# Shaping a nanobody against a cyanobacterial helix-turn-helix protein

The target is a helix-turn-helix domain protein from Cyanobacterium.

Target sequence: MTTEIINKNGKDYAVIPYDFYQKLIEDAEMLADIKAYDTAKNKSEETFPFEVVDSICLKGENPIKVYRQYRGISIIELSKKTKIDVQELEKIENNIYIATQKNLEKIAENLKIDLDMIT

Starting nanobody (VHH), numbered sequentially rather than by an antibody scheme: EVQLVESGGGLVQAGGFLRLSCELRGSTLSLSVMAWFRQAPGKEREFVAGMRVNTIYAEFVKGRFTISRDNAKSTVYLQMSSLKPEDTAIYFCARRRGFFPSGTESKYDYWGRGTQVTVSS

Here is the predicted structure of the unmutated complex.
């Protein structure tokens, strides 16, 4: 791609195809979203492997499922600790139903993660 | 500036259907988490459906509503069927930055003005 540079009033401007401009804006927004997610993660004082972040951010896996598996906690064990039925947890983890705020608080406490990581 | 414009609300009989639309202006739809919330008179605003990569629903929806989008039109839809009088509310479109829908309204940075849905018995 060839970029034309135009100087107006002492400022340089680039002339680029509109679809390329749109792509740049989309990429900047994606990068900003990833950085915002990393910033929330860092507030928890715990570092997670990139595979965890990738599963949530790029592959769209449910965060509760990803963090539970990372902690090595079975769904049955989480059910007992949170007093949330296994069937309800399965529906939440498989993106069938959104978790209630009360359930999110119980889950975050028992997975020992910041509530913002799953909200 | 980001703007959300809802349409498609109205009056329908119980068992009926409606399709709500929400146009996102000033931001990229495919990179946005989009959601529908609703608020009945005297009640708190509650999550109905959301999407970015995956769709997710409130439990009360029970398969009656479908969220979808058309990126070329920068529009998200809520197809509502088997409507009940309990579904009567103002329906709001909302947008957040992020990767997964949230049921928490404070996580959304832009809101539409809402569209009224009234379901008569």
């Amino acid at each position: 791609m060839t970029t034309e540079i135009i100087n107006k009033n002492g400022k340089d401007y680039a002339v680029i195809p509109y679809d390329f401009y749109q792509k740049l804006i989309e990429d900047a927004e994606m990068l900003a979203d990833i950085k915002a997610y990393d910033t929330a993660k860092n507030k928890s004082e715990e570092t997670f492997p990139f595979e965890v972040v990738d599963s949530i951010c790029l592959k769209g896996e449910n965060p509760i499922k990803v963090y539970r598996q990372y902690r090595g906690i079975s769904i049955i064990e989480l059910s007992k600790k949170t007093k949330i039925d296994v069937q309800e947890l399965e529906k939440i983890e498989n993106n069938i139903y959104i978790a209630t705020q009360k359930n999110l608080e119980k889950i975050a406490e028992n997975l020992k993660i910041d509530l913002d990581m799953i909200t | 500036e980001v703007q959300l414009v809802e349409s498609g609300g109205g009056l329908v009989q119980a068992g009926g259907f409606l399709r709500l639309s929400c146009e996102l202006r000033g931001s990229t739809l495919s990179l946005s988490v989009m959601a529908w919330f609703r608020q009945a008179p005297g009640k708190e605003r509650e999550f109905v459906a959301g999407m970015r990569v995956n769709t997710i629903y409130a439990e009360f929806v029970k398969g009656r509503f479908t969220i979808s989008r058309d990126n070329a039109k920068s529009t998200v839809y809520l197809q509502m069927s088997s409507l009940k009088p309990e579904d009567t509310a103002i329906y709001f479109c909302a947008r957040r930055r992020g990767f997964f829908p949230s049921g928490t309204e404070s996580k959304y940075d832009y809101w539409g003005r809402g569209t009224q849905v009234t379901v008569s018995s």

Every structure and outcome here reflects a computer model's prediction of the interface, not a laboratory measurement.

## CDR1 and the target's acidic helix

The first trial was Thr28Phe, in the binder's CDR1, and the predicted change in binding was an increase. Threonine had touched only target Glu26, whereas phenylalanine lay across Ile25, Glu26 and Glu29. Binder Ser30 also gained a hydrogen bond to target Glu26, while binder Arg52 lost its salt bridge to target Asp33. The ring probably helped by covering both the isoleucine and the nonpolar stems of the glutamates. This variant became the current lead.

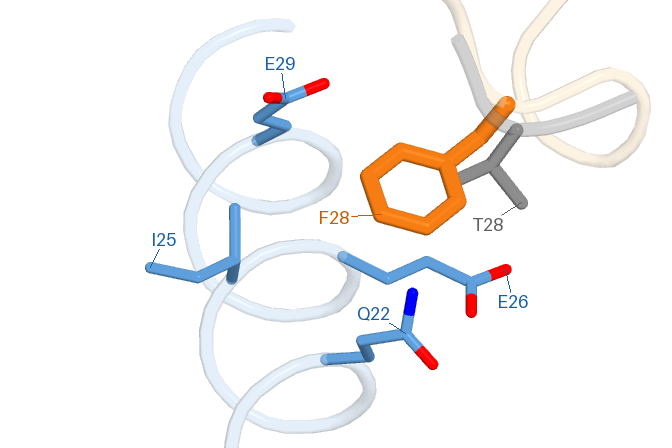
Thr28Phe beside target Gln22, Ile25, Glu26 and Glu29, with the old side chain in gray, the new one in orange and the target's residues in blue. Each close-up shows one of several predicted models, with close polar atoms joined by dashes; only those that persist from model to model count as bonds in the text.

Introducing Phe28His at the same position was predicted to lower binding. Histidine reached target Ile25 but neither glutamate, and the return of the salt bridge from binder Arg52 to target Asp33 did not compensate. A smaller, more polar ring seemed to cover this surface less well, and Phe28 stayed.

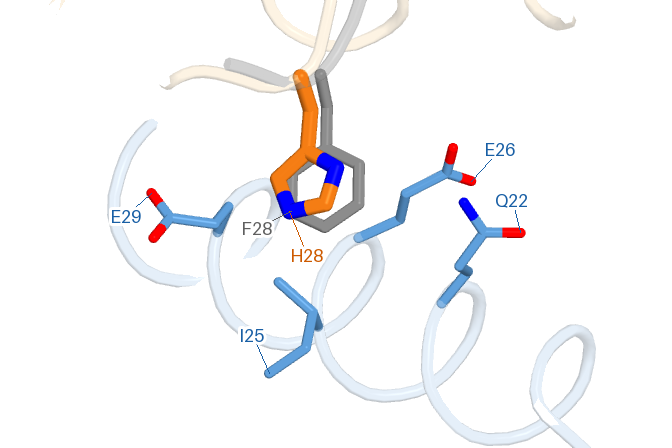
Phe28His beside target Gln22, Ile25, Glu26 and Glu29.

## CDR2 and CDR3 around the target's loops

Ser102Gly in the binder's CDR3, compared with the current lead, produced much looser predicted binding. Serine had only grazed target Ile98 and Thr119, and glycine still brushed Ile98, so the contacts did not explain a loss this large. Glycine gives a backbone extra freedom and may have made the loop's bound shape harder to hold. Ser102 was kept.

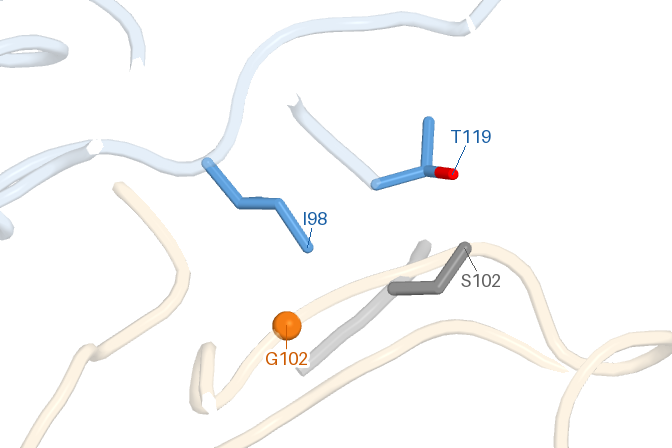
Ser102Gly near target Ile98 and Thr119.

Once Ile56Leu was in the binder's CDR2, predicted affinity was lower. Isoleucine had rested against target Asn95, Tyr97 and Ile98, of which leucine kept only Asn95. Binder Phe100 also traded its contact with target Asn95 for one with the target's own Ile56. Leucine is the same size as isoleucine but branches farther from the backbone, so shape probably mattered more here than hydrophobicity alone. The mutation was dropped.

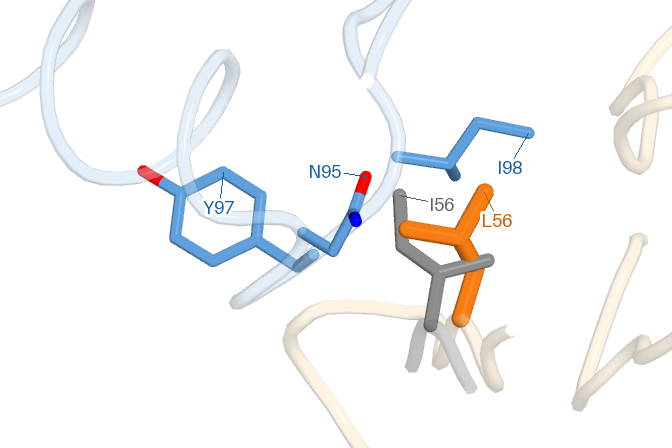
Ile56Leu with target Asn95, Tyr97 and Ile98.

For Ile56Pro + Tyr57Phe, both in CDR2, the computed change in binding was a large decrease. The model could not place this binder with confidence, leaving no new contacts to read. In the current lead, binder Ile56 had packed against the target loop and binder Tyr57 had made a backbone-to-backbone hydrogen bond with target Ile98. Proline might have distorted that segment, but the trial could not separate the two mutations. Neither was kept.

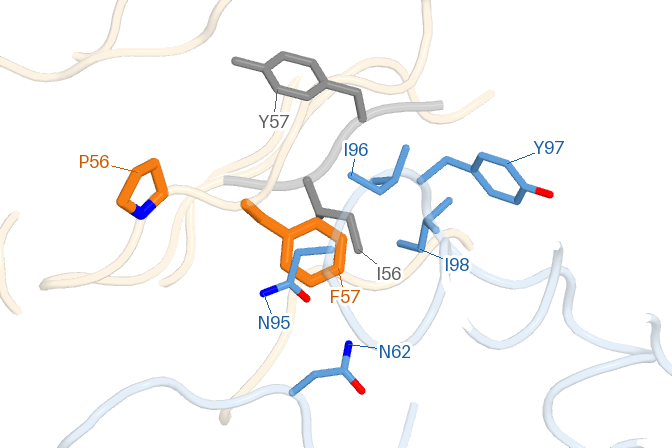
Ile56Pro + Tyr57Phe laid onto the earlier design's pose, with target Asn62, Asn95, Ile96, Tyr97 and Ile98.

Introducing Thr55Pro, one position earlier in CDR2, was predicted to leave binding about the same. Both residues made only glancing contact with target Asn95, although binder Arg52 gained a hydrogen bond to the backbone of target Cys57. This peripheral position apparently tolerated proline's rigidity without profiting from it, and the current lead kept Thr55.

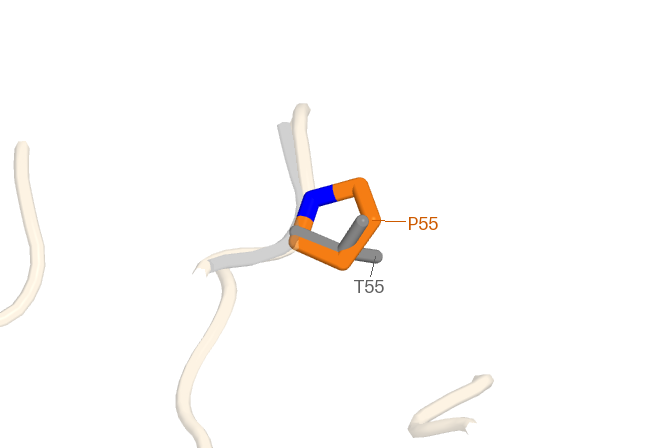
Thr55Pro, with no target residue close enough to be drawn.

Phe100Val in CDR3, set against the current lead, gave looser predicted binding. Phenylalanine had spanned target Asn62, Pro63 and Asn95, while valine touched only Pro63. Valine is hydrophobic too, but was probably too short to bridge these two parts of the target. Phe100 remained.

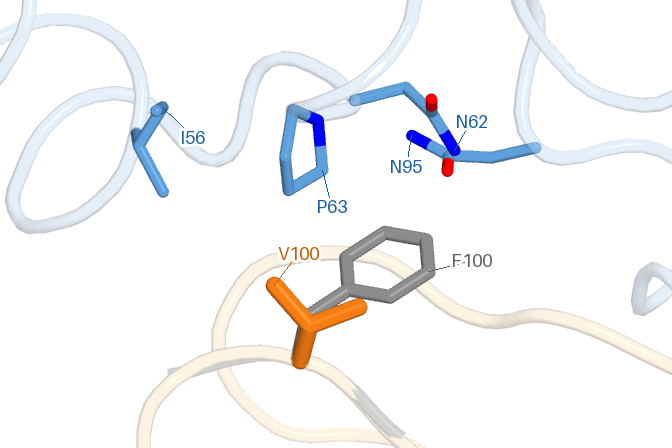
Phe100Val with target Ile56, Asn62, Pro63 and Asn95.

## CDR1 around target Glu26

With Ser30Asn in the binder's CDR1, expected affinity was lower. Serine had hydrogen-bonded to target Glu26, which asparagine scarcely touched. Asparagine can also donate hydrogen bonds, but its longer side chain presumably put the donor in a less useful place. Ser30 was retained.

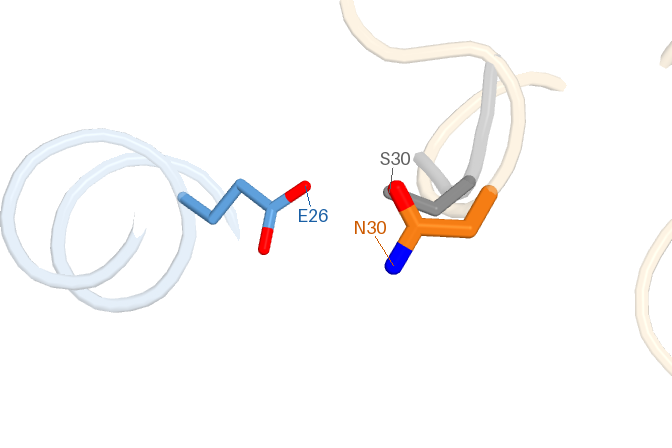
Ser30Asn beside target Glu26.

For the neighboring Leu31Phe, the predicted change in binding was a steep drop. Leucine had sat against target Glu26, Glu29 and Met30, and phenylalanine lost the methionine. Other contacts went too: binder Phe28 left target Glu29, and binder Phe99 left target Ile34 and Tyr37. Binder Arg52 regained its salt bridge with target Asp33, again in a design that fared worse. The bulkier ring may have pushed both CDR1 and CDR3 out of position on the helix, and Leu31 stayed.

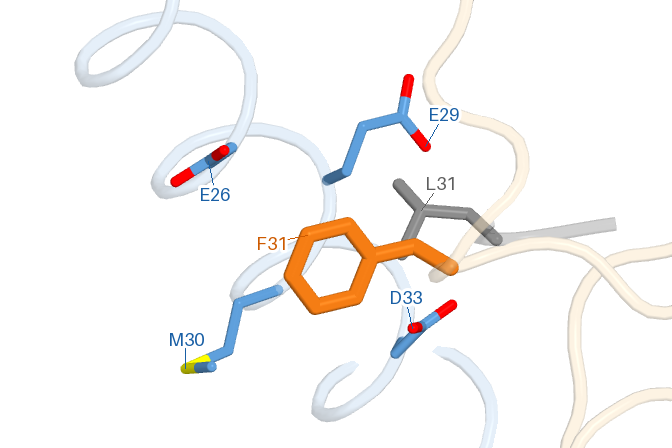
Leu31Phe against target Glu26, Glu29, Met30 and Asp33.

## Contacts near the target's C-terminal region

Introducing Tyr57Ser into CDR2 was predicted to raise binding. The hydrogen bond from this position to target Ile98 survived, as it joins backbone to backbone and needs no particular side chain. Binder Arg52 gained a hydrogen bond to the backbone of target Cys57, but that bond had also appeared with Thr55Pro without a predicted benefit. The contacts therefore left the gain largely unexplained, though shedding a bulky ring may have let CDR2 settle more easily. This variant became the current lead.

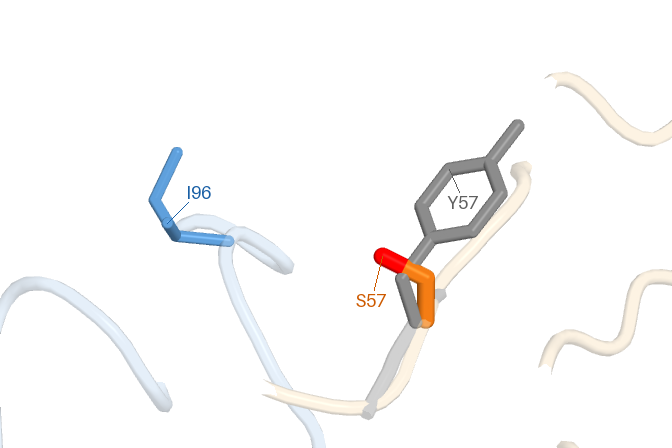
Tyr57Ser near target Ile96.

Thr104Leu in CDR3, compared with this new lead, produced roughly equivalent predicted binding. Threonine's hydrogen bond to target Gln101 gave way to leucine's packing against target Thr119. A polar contact seemed to have been exchanged for a nonpolar one of similar worth, and the mutation was not carried forward.

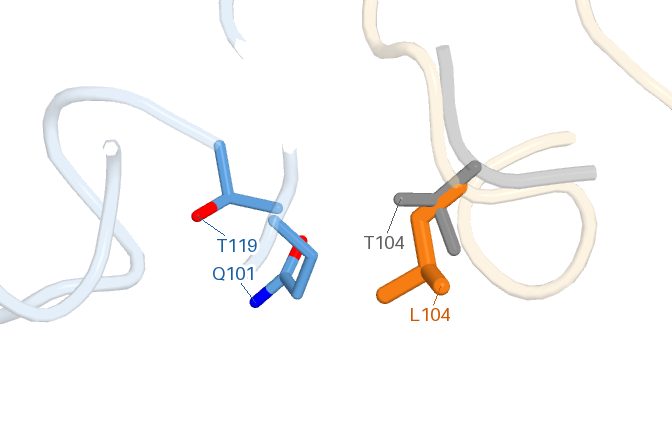
Thr104Leu with target Gln101 and Thr119.

## The loops on both sides of the interface

Once Leu31Lys + Ile56Leu were in the sequence, in CDR1 and CDR2 respectively, predicted affinity was far lower. No reliable binding pose emerged. Lysine might seem a good partner for target Glu26 and Glu29, but it replaced a leucine that had also packed against target Met30. Ile56Leu had already been unfavorable alone in an earlier lead, so the lysine's share of the loss was uncertain. Both mutations were discarded.

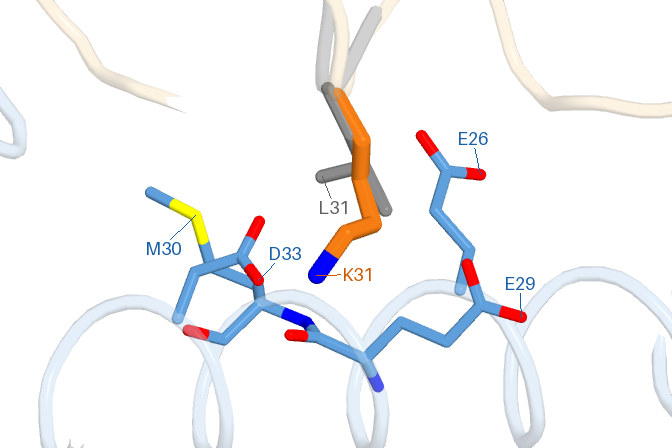
Leu31Lys laid onto the earlier design's pose, with target Glu26, Glu29, Met30 and Asp33.

For Arg96Glu, a charge reversal in CDR3, the computed change in binding was essentially none. Arginine had only skimmed target Thr119, and glutamate made no consistent contact with the target. Binder Lys107 lost its salt bridge to target Asp116, suggesting that neither this bridge nor the charge at binder position 96 was decisive. The current lead kept Arg96.

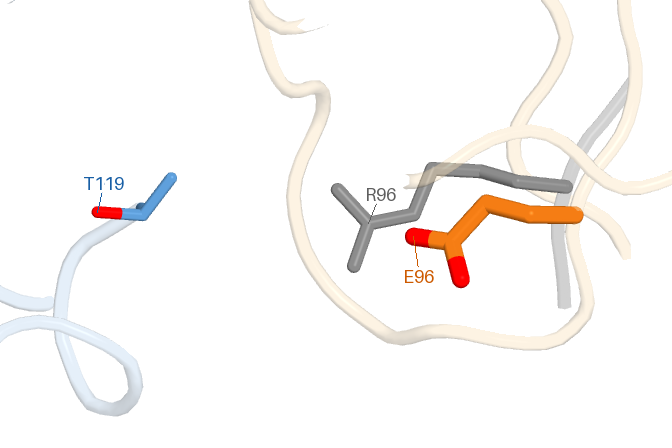
Arg96Glu near target Thr119.

Introducing Pro101Ile into CDR3 was predicted to weaken binding. Both side chains lightly touched target Ile98, and the differences lay elsewhere. Binder Phe100 picked up target Tyr37 and Ile56, and binder Arg52 bonded to the backbone of target Ile56. Meanwhile the binder's CDR2 lost its hydrogen bonds from Asn54 to target Gly60 and from Ser57 to target Ile98, along with the packing of Glu59 on target Tyr97. Proline probably held CDR3 in a shape that let CDR2 seat properly, and it was kept.

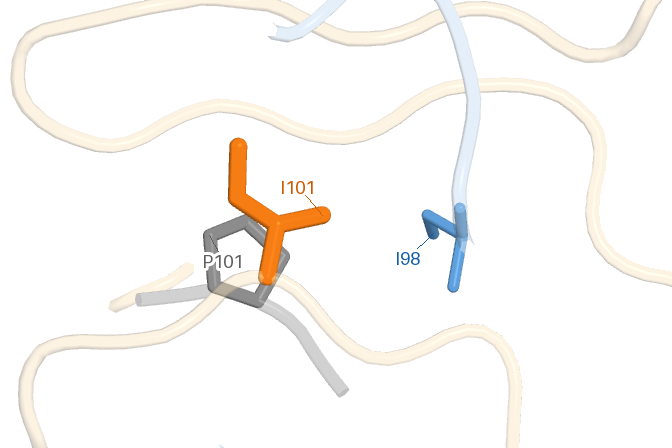
Pro101Ile near target Ile98.

Val53Ile + Asn54Thr in CDR2, compared with the current lead, produced tighter predicted binding. Valine had touched target Gly60, and the longer isoleucine reached target Lys59 as well. Threonine preserved asparagine's hydrogen bond to the backbone of target Gly60 and added packing against target Asn95. The pair plausibly widened the contact surface without giving up a polar anchor, though neither mutation was tested alone. Both were carried into the current lead.

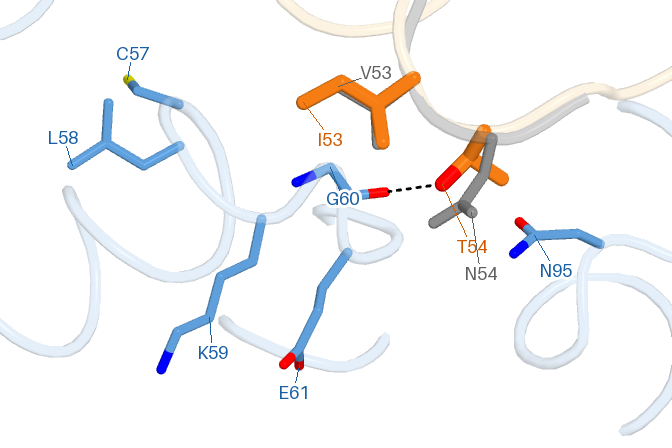
Val53Ile + Asn54Thr with target Cys57, Leu58, Lys59, Gly60, Glu61 and Asn95.

## Aromatic positions in CDR1 and CDR3

With Phe28Trp in CDR1, predicted affinity was about unchanged. Tryptophan kept target Ile25 and Glu26 and reached Gln22 in place of Glu29, while binder Arg52 lost its hydrogen bond to target Cys57. Taken with the threonine and histidine results, this suggested that a large, mostly nonpolar ring suited the site, with nothing more to gain from extra size. Phe28 stayed.

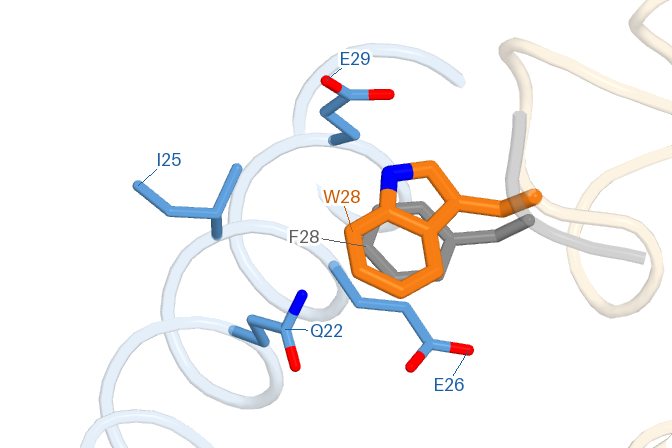
Phe28Trp beside target Gln22, Ile25, Glu26 and Glu29.

For Phe100Thr in CDR3, the modelled change in binding was a decrease. Phenylalanine, which by now lay against target Glu61, Asn62 and Pro63, gave way to a residue that touched only Pro63. Binder Thr54 lost target Asn95, and binder Lys107 swapped packing on target Thr119 for a hydrogen bond to it. Nonpolar valine and polar threonine had both fallen short here, pointing to lost reach as the likely cause. The mutation was not kept.

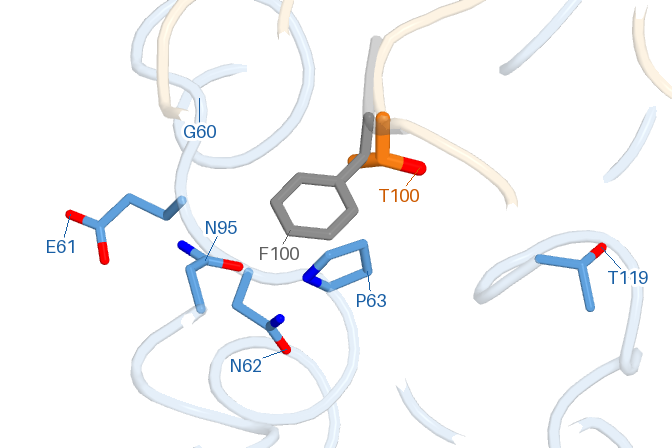
Phe100Thr with target Gly60, Glu61, Asn62, Pro63, Asn95 and Thr119.

## What the target wants from a binder

The best design carried Thr28Phe + Val53Ile + Asn54Thr + Tyr57Ser. It had a confidently modelled interface and was predicted to bind far better than the starting nanobody.

Final sequence: EVQLVESGGGLVQAGGFLRLSCELRGSFLSLSVMAWFRQAPGKEREFVAGMRITTISAEFVKGRFTISRDNAKSTVYLQMSSLKPEDTAIYFCARRRGFFPSGTESKYDYWGRGTQVTVSS

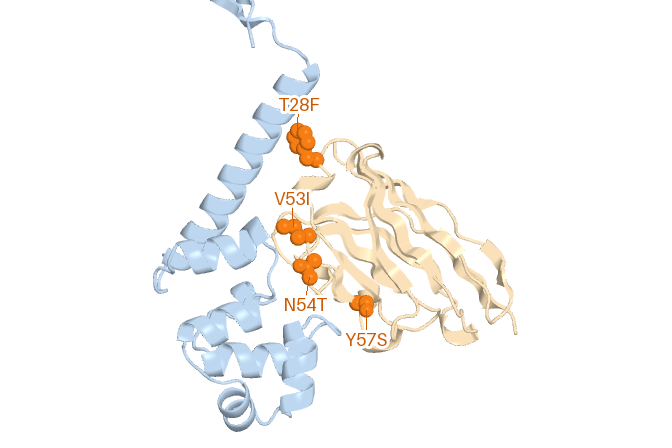
The whole final complex, with the target in pale blue, the binder in pale orange and the side chains that differ from the start as orange spheres.

On the target's acidic helix, the predictions favored well-fitted nonpolar side chains: phenylalanine or tryptophan at binder position 28 over target Ile25 and Glu26, and leucine at 31 against target Met30. Binder Ser30 supplied a short hydrogen-bond donor for target Glu26. Binder Phe99 packed broadly around target Met30, Ile34 and Cys57, and binder Arg97 formed salt bridges with target Glu29 and Asp33, although neither position was varied.

Along the target's loops, the predictions favored binder Ile53 and Thr54 together around target Gly60, and a large ring at binder position 100 over target Pro63. Against the target's Asn95 to Ile98 segment, they favored isoleucine at binder position 56, followed by a small serine whose backbone bonded to target Ile98. Binder positions 55, 96 and 104 tolerated the substitutions tried.

The predictions argued against a smaller or more polar residue at binder position 28, a longer donor at 30, a ring at 31, leucine at 56 and short side chains at 100. They also argued against replacing binder Pro101 with isoleucine or Ser102 with glycine, since these residues seemed to shape CDR3 despite making little contact themselves. Overall, close packing and a preserved loop shape were better guides to predicted binding than the gain or loss of a single salt bridge.